Mutations in a nanobody designed against a bacterial spore coat protein U/FanG domain-containing protein

The target was a bacterial spore coat protein U/FanG domain-containing protein, with the sequence: MLLCLFLVGRAQAACTVSATGINFGVYDTFAVTPLDSTGSITVSCDRNPPTDVTVAIGPSGTSGGFTPRMMGQASRPGRLNYNLFTNASRNVIWGDGTGGTATVFLRKINRNHPETATIYGRIPPLQSVASGSYSDRLTVTITP

The starting nanobody, numbered sequentially along its chain, was: EVQLVESGGGLVQAGGSLRLSCVASGINISNISMAWYRQPPGNERDWVATIRQGRTAYADSVKGRFTVSRDNAKNTLYLQMNSLEPEDTATYYCWDNSNGIWGQGTLVTVSS

Backbone model:
């Protein structure tokens, strides 16, 4: 089961952003523990003096929101709830700052000092979903 | 038409207990995945507990304090909430995983 992150840069001309995908692996629909995974976002800016950057992750391309995000199948109606978090405890939803979601703030970025933030993902257990591949498309926005 | 109706919310003091109910119509809940989510004021909805057949799972923040169950004869999902804390204040939603259906929610307020 593969989560796809699609990166659309909304940054100033001097900053770029790259992201890993998040692969949750195989979801066992009978497991009683959450399926957790991680990814990362790296921001590089060609700025002097260094700049601070706010990183937002958009709503689910499948559900249209953060409550919760969903992965979907390409040609089937199956949906799998998940979310992305700013912290390892997975209790602060990483979003765009609306509706109680948080953004991540990266400091003092220049051409010699890119910064990386970790994305903490979680799929709640015991969801009854059809077999197959599930994915979601997300936009990452950086604001210097 | 599938409908889920939550009830049992209210104001309770910290340390207290409440039992939430979610009555389902238009589906039989006995063999599907049902879950509780909660939305604290000013925050997004987050997972609390899931029941599927004979298995249950809980978010770490509620483990040991909350119990999800169902009464198949009444087609009703329950959430027993014990040792309530102010951080449990939220609107609680019933979720039907099979049909992607939310209930309308029931508000729980835990005063200190």
């Amino acid at each position: 089961m593969l989560l796809c992150l699609f990166l659309v840069g909304r940054a100033q001309a001097a900053c770029t952003v790259s992201a890993t995908g998040i692969n949750f692996g195989v979801y066992d629909t009978f497991a009683v523990t959450p399926l957790d995974s991680t990814g990362s976002i790296t921001v590089s800016c060609d700025r002097n003096p260094p700049t601070d950057v706010t990183v937002a992750i958009g709503p689910s391309g499948t559900s249209g929101g953060f409550t919760p995000r969903m992965m979907g199948q390409a040609s089937r109606p199956g949906r799998l709830n998940y979310n992305l978090f700013t912290n390892a405890s997975r209790n602060v939803i990483w979003g765009d700052g609306t509706g109680g979601t948080a953004t991540v703030f990266l400091r003092k970025i220049n051409r010699n000092h890119p910064e990386t933030a970790t994305i903490y993902g979680r799929i709640p257990p015991l969801q009854s979903v059809a077999s197959g591949s599930y994915s979601d498309r997300l936009t990452v926005t950086i604001t210097p | 038409e599938v409908q889920l109706v939550e009830s049992g919310g209210g104001l309770v003091q910290a340390g207290g207990s409440l039992r939430l109910s979610c009555v389902a119509s238009g589906i039989n809940i006995s063999n599907i995945s049902m879950a509780w989510y909660r939305q604290p004021p000013g925050n997004e909805r987050d997972w609390v507990a899931t029941i599927r057949q004979g298995r249950t799972a809980y978010a770490d923040s509620v483990k040991g304090r909350f119990t999800v169950s169902r009464d198949n004869a009444k087609n009703t999902l329950y959430l027993q909430m014990n040792s309530l804390e102010p951080e449990d204040t939220a609107t609680y939603y019933c979720w039907d995983n099979s049909n992607g259906i939310w209930g309308q929610g029931t508000l729980v307020t835990v005063s200190s």

All structures and binding outcomes were computational predictions, and none was measured.

The first variant, binder Gln53 to Trp in CDR2 and Asn97 to Ser in CDR3, ranked worse than the starting design. Trp53 packed against target Phe30, which glutamine had only grazed, but binder Arg52 lost that ring. Ser97 kept the hydrogen bond to the target Ser128 backbone but no longer reached Gln127. These losses apparently outweighed the gains, which included a hydrogen bond from binder Ser98 to target Ser128.

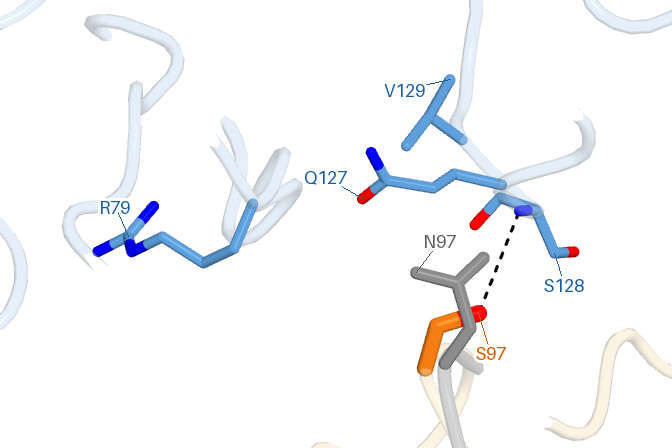
Asn97 to Ser near target Gln127 and Ser128, with the old side chain gray, the new one orange and target residues blue. Only one of the repeated predictions is pictured each time, with dashes for its possible hydrogen bonds; the description keeps to bonds found in a majority of the models.

Thr56 to Val in CDR2 with Gly100 to Arg in CDR3 was predicted to be beneficial. Binder position 56 remained marginal to the interface, whereas Arg100 lay against target Met70 and Arg79, where glycine had made no stable contact. The reach of the long side chain was the likelier explanation. This variant became the parent sequence.

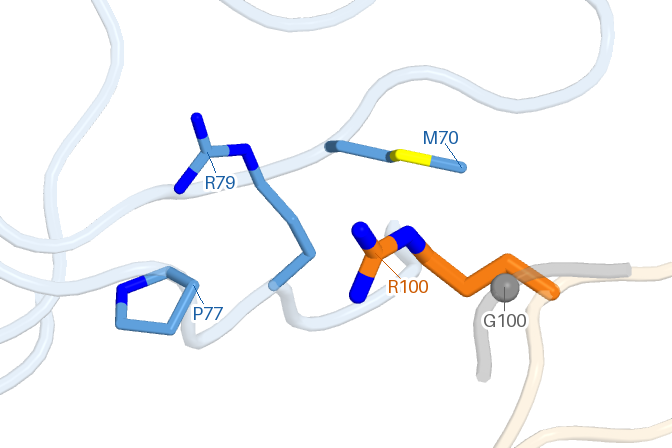
Gly100 to Arg with target Met70, Pro77 and Arg79.

Arg52 to Glu with Trp95 to Val in CDR3 was predicted to be severely damaging, and no reliable binding mode emerged. Binder Arg52 had hydrogen-bonded to target Thr29 and packed against Phe30, Leu126 and Ser128, while Trp95 had covered target Met70. Either the charge reversal or the loss of the large ring could have been responsible.

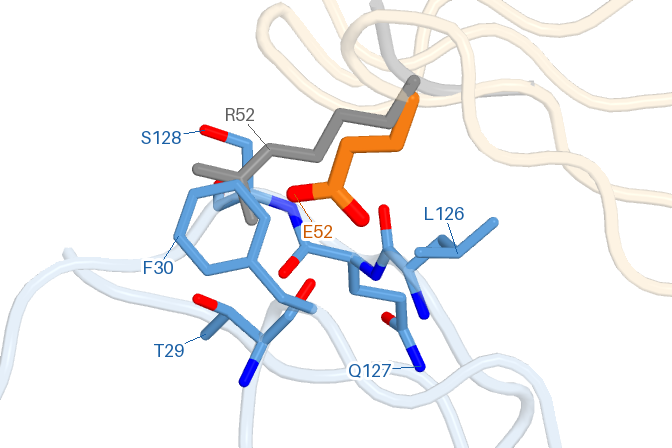
Arg52 to Glu, overlaid on the parent pose, near target Thr29, Phe30 and Leu126.

A variant combining Arg52 to Ser, Arg55 to Val and Arg100 to His underperformed in silico. In CDR2, Ser52 retained only target Leu126, and Val55 lost both the packing and the backbone hydrogen bond at target Phe30. His100 kept target Arg79 but not Met70. The shorter side chains seemed unable to span these surfaces.

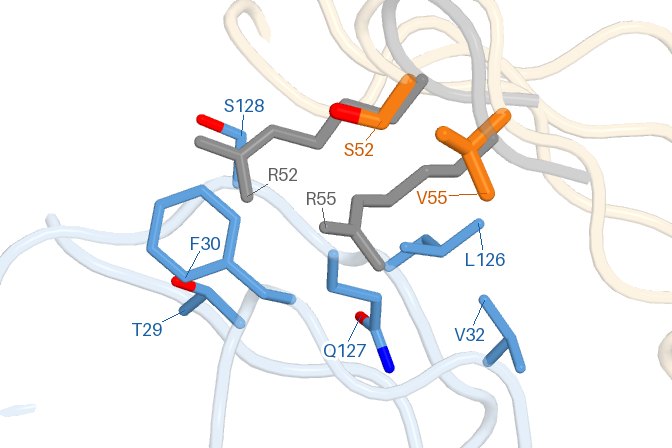
Arg52 to Ser and Arg55 to Val with target Thr29, Phe30, Val32 and Leu126.

Thr50 to Ser, Arg52 to Pro and Asn97 to Asp together ranked far worse, leaving the complex too uncertain to interpret. In the parent sequence, binder Thr50 and Arg52 both touched target Leu126, and Asn97 touched target Gln127. Proline could not supply arginine's hydrogen bonds and may also have distorted CDR2.

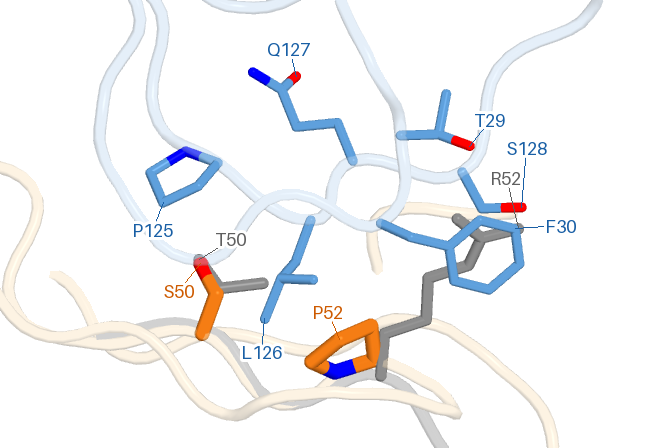
Arg52 to Pro and Thr50 to Ser, overlaid on the parent pose, near target Phe30 and Leu126.

With Thr50 to Arg and Arg52 to His, the nanobody was expected to be a much weaker binder. No dependable complex was obtained. A long, charged residue may have fitted poorly where the compact threonine met the hydrophobic target Leu126, although histidine's shorter reach could also have contributed.

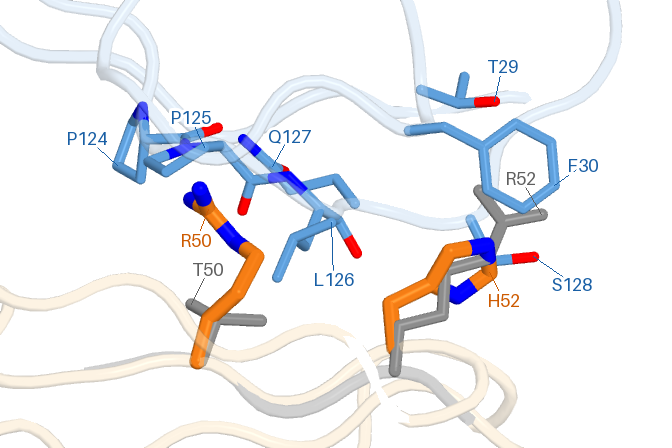
Arg52 to His and Thr50 to Arg, overlaid on the parent pose, near target Thr29, Phe30 and Leu126.

Ser33 to Tyr in CDR1, paired with Arg55 to Ile, was predicted to be strongly deleterious and could not be placed reliably on the target. Binder Ser33 had hydrogen-bonded to the target Leu126 backbone, a close approach that probably left little room for a ring. Isoleucine also lacked the group with which Arg55 had bonded to the target Phe30 backbone.

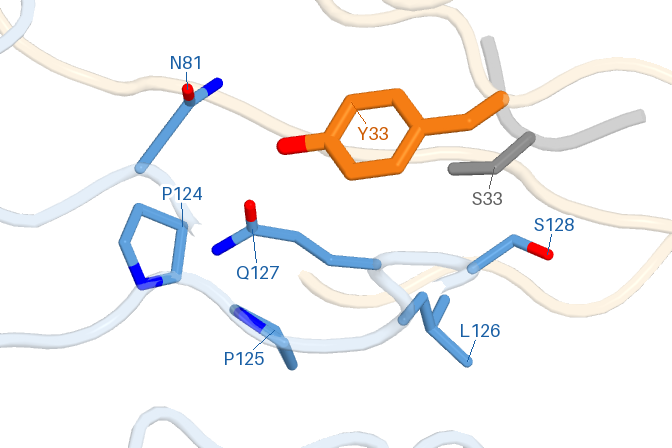
Ser33 to Tyr beside target Leu126, Gln127 and Ser128.

The variant carrying Arg55 to Glu and Val56 to Tyr ranked worse. Glu55 kept target Leu126 but lost Phe30 and Val32, consistent with a shorter side chain that could not donate the hydrogen bond. Tyr56 remained peripheral. Nearby, binder Arg52 lost a hydrogen bond to target Thr29 and its packing against Phe30 and Ser128.

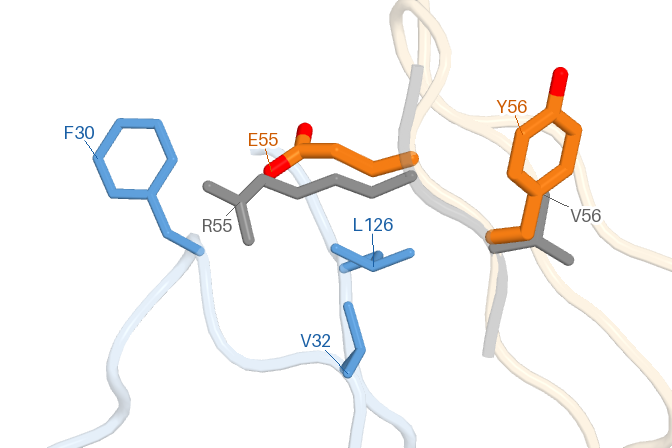
Arg55 to Glu and Val56 to Tyr with target Phe30, Val32 and Leu126.

Ser33 to Glu with Arg100 to Gly underperformed by a wide margin in silico. The nanobody shifted on the target, Glu33 found no lasting partner, and the backbone of binder Gly100 bonded to target Arg122. Framework contacts also broke, including those from binder Tyr37 to target Asn81 and binder Glu44 to target Phe66.

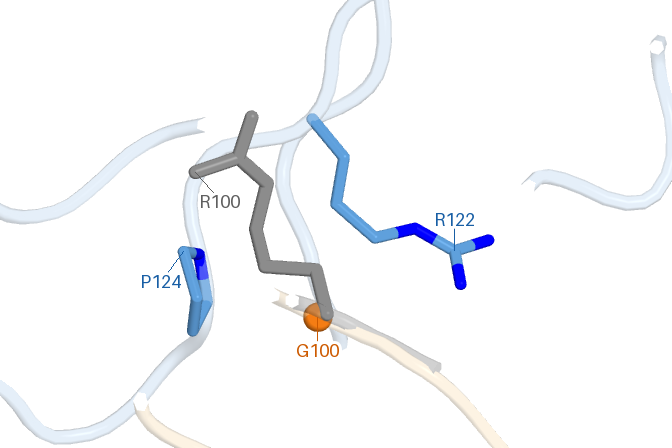
Arg100 to Gly, with the earlier binder overlaid on the new pose, near target Arg122 and Pro124.

Arg52 to Tyr with Arg100 to Gly was predicted to be deleterious. Tyr52 preserved the packing against target Phe30, Leu126 and Ser128 but lost Thr29, and binder Gly100 made no stable contact. The decline was smaller than in the previous variant, which shared the glycine, suggesting that Glu33 had driven much of that disruption.

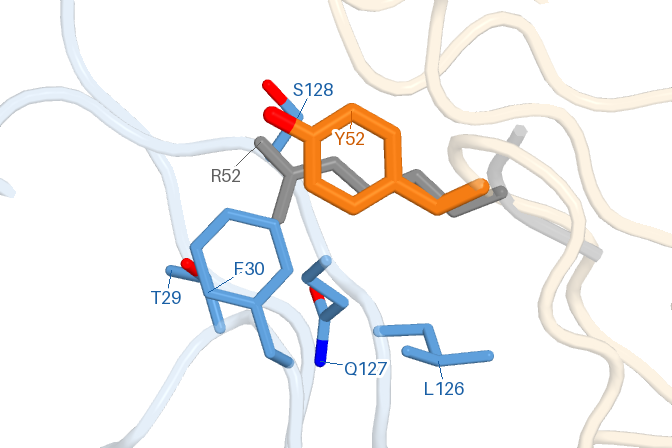
Arg52 to Tyr with target Thr29, Phe30, Leu126 and Ser128.

Combining Ser33 to Tyr with Arg52 to Pro ranked far worse and yielded no credible complex. Both mutations had appeared in earlier variants with the same outcome. Together they removed the side chains that bonded to target Leu126 and Thr29.

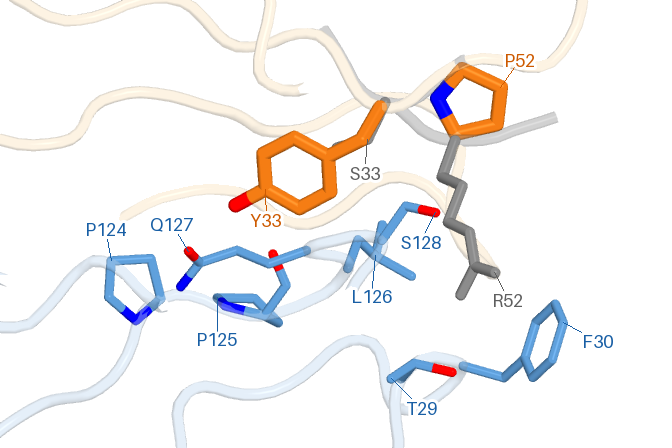
Arg52 to Pro and Ser33 to Tyr, overlaid on the parent pose, near target Thr29 and Leu126.

Ser33 to Tyr, Arg55 to Pro and Val56 to Pro were jointly predicted to be highly damaging, and the binding mode was again unresolved. Besides possible crowding at target Leu126, consecutive prolines may have reshaped CDR2 where Arg55 had met target Phe30 and Val32.

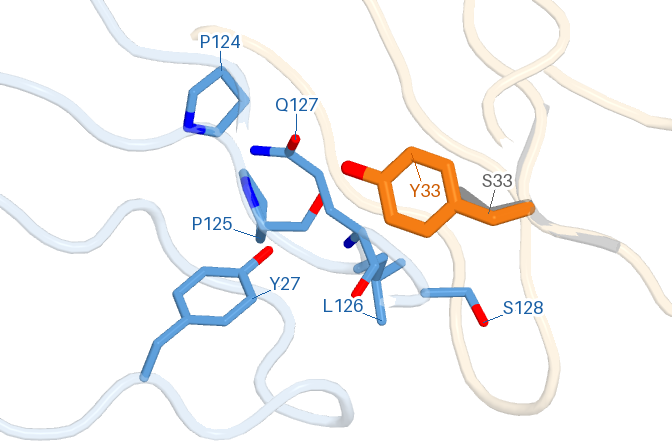
Ser33 to Tyr, overlaid on the parent pose, near target Tyr27, Leu126 and Ser128.

Ser33 to Lys with Val56 to Ile was expected to give a far weaker binder, with no trustworthy placement on the target. Because the mutation at 56 was conservative and peripheral, lysine was the likelier cause. Aromatic, acidic and basic replacements of Ser33 had now all accompanied large declines, pointing to limited space beside the target Leu126 backbone.

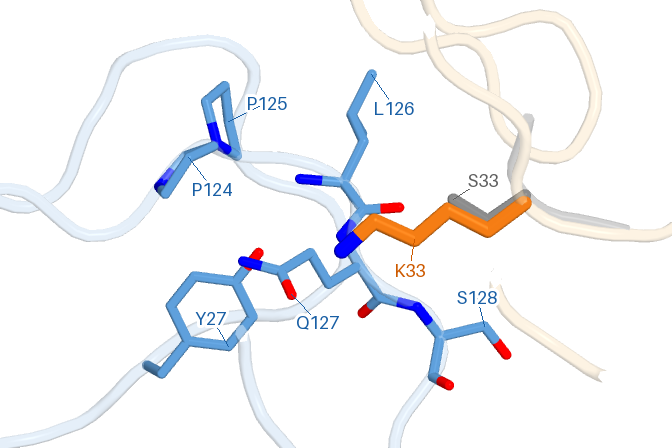
Ser33 to Lys, overlaid on the parent pose, near target Tyr27, Leu126 and Ser128.

A variant with Arg52 to Tyr, Asn97 to Gln and Ser98 to Glu outperformed the parent sequence in silico and replaced it. Tyr52 again covered target Phe30, Leu126 and Ser128 without bonding to Thr29, and binder Arg55 lost its hydrogen bond to target Phe30. Gln97, one methylene longer than asparagine, kept target Gln127 and reached the target Arg79 backbone with a new hydrogen bond. Glu98 made no stable contact. The new bond and the retention of binder Arg100 may explain the contrast with the earlier Tyr52 variant.

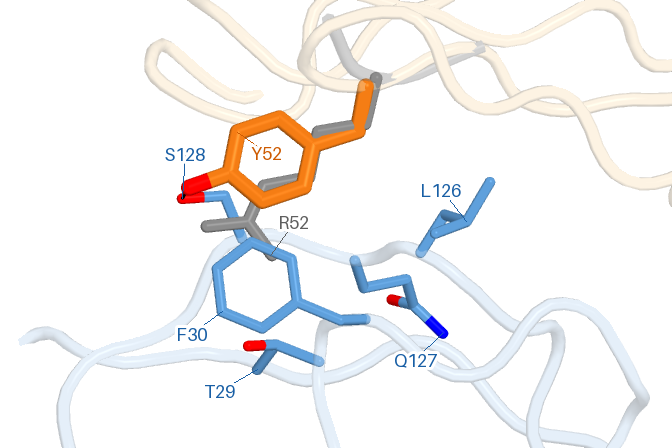
Arg52 to Tyr with target Phe30, Leu126, Gln127 and Ser128.

Ile32 to Asn in CDR1 with Gln53 to Arg was predicted to be advantageous, and this variant became the parent sequence. Neither residue at binder position 32 engaged the target. Arg53 packed against target Phe30, and binder Glu98 gained a hydrogen bond to target Ser128, although binder Arg100 now lay close to the like charge of target Arg79. Trp53 had also reached Phe30 in a variant that ranked worse, so that contact alone did not explain the gain.

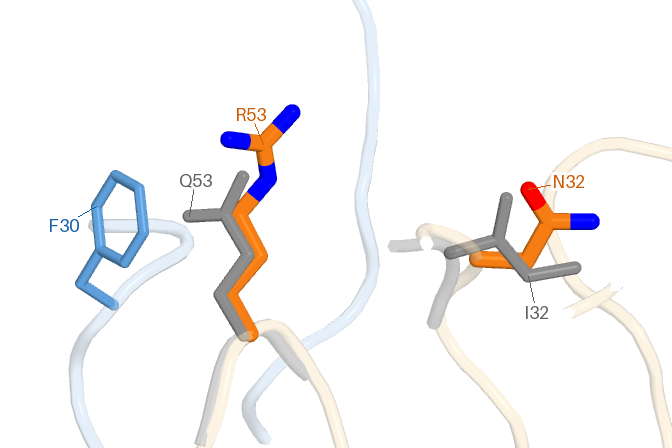
Gln53 to Arg and Ile32 to Asn with target Phe30.

Tyr52 to Ile with Arg53 to Val ranked worse. Ile52 touched only target Leu126 and Val53 lost its hold on the target, so neither short, branched side chain reached Phe30. Backbone hydrogen bonds from binder Gly42 and Glu44 to target Gly100 and Gly99 also disappeared.

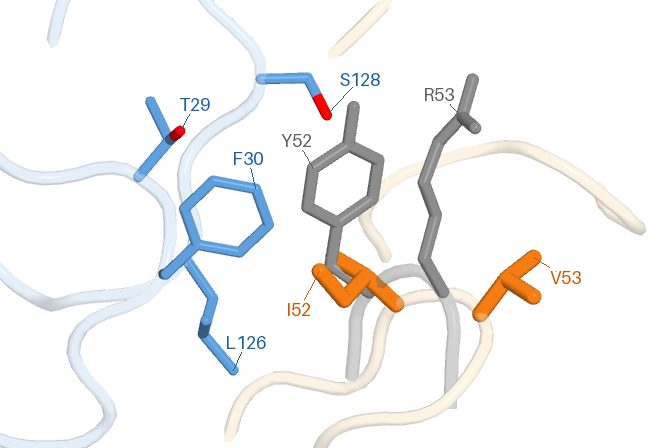
Tyr52 to Ile and Arg53 to Val with target Phe30, Leu126 and Ser128.

The best design carried Ile32 to Asn, Arg52 to Tyr, Gln53 to Arg, Thr56 to Val, Asn97 to Gln, Ser98 to Glu and Gly100 to Arg. It ranked far better than the starting nanobody, and its interface was predicted with confidence.

Its sequence was: EVQLVESGGGLVQAGGSLRLSCVASGINISNNSMAWYRQPPGNERDWVATIYRGRVAYADSVKGRFTVSRDNAKNTLYLQMNSLEPEDTATYYCWDQENRIWGQGTLVTVSS

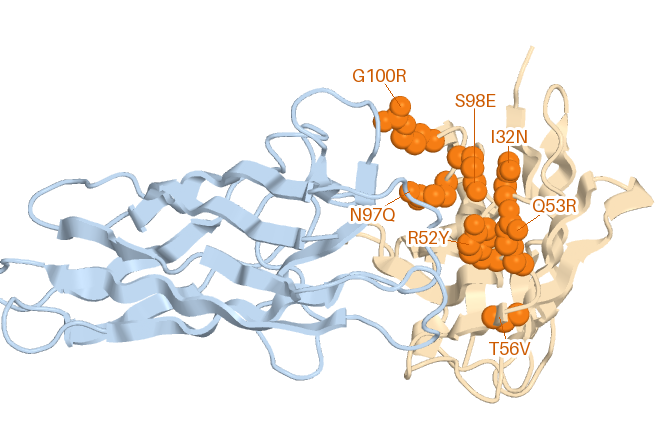
The final complex, with the target pale blue, the binder pale orange and the side chains that differ from the start as orange spheres.

Although no mutation was tested alone, the predictions favored covering target Phe30, Val32 and Leu126 with long or aromatic CDR2 side chains: tyrosine or arginine at binder position 52, and arginine at 53 and 55. Beside target Leu126, they favored the small Ser33 and Thr50. In CDR3, they favored retaining Trp95 against target Met70, with polar residues long enough to reach their partners: Gln97 for the target Arg79 backbone, Glu98 for Ser128, and Arg100 for Arg79 and the Pro77 backbone. The unmutated framework residues Tyr37, Glu44, Trp47 and Trp102 supplied further contacts with target Asn81, Phe66, Pro124 and Pro68, respectively. The predictions disfavored larger residues at binder positions 33 and 50, prolines in CDR2, and shorter or acidic replacements at 52 and 55.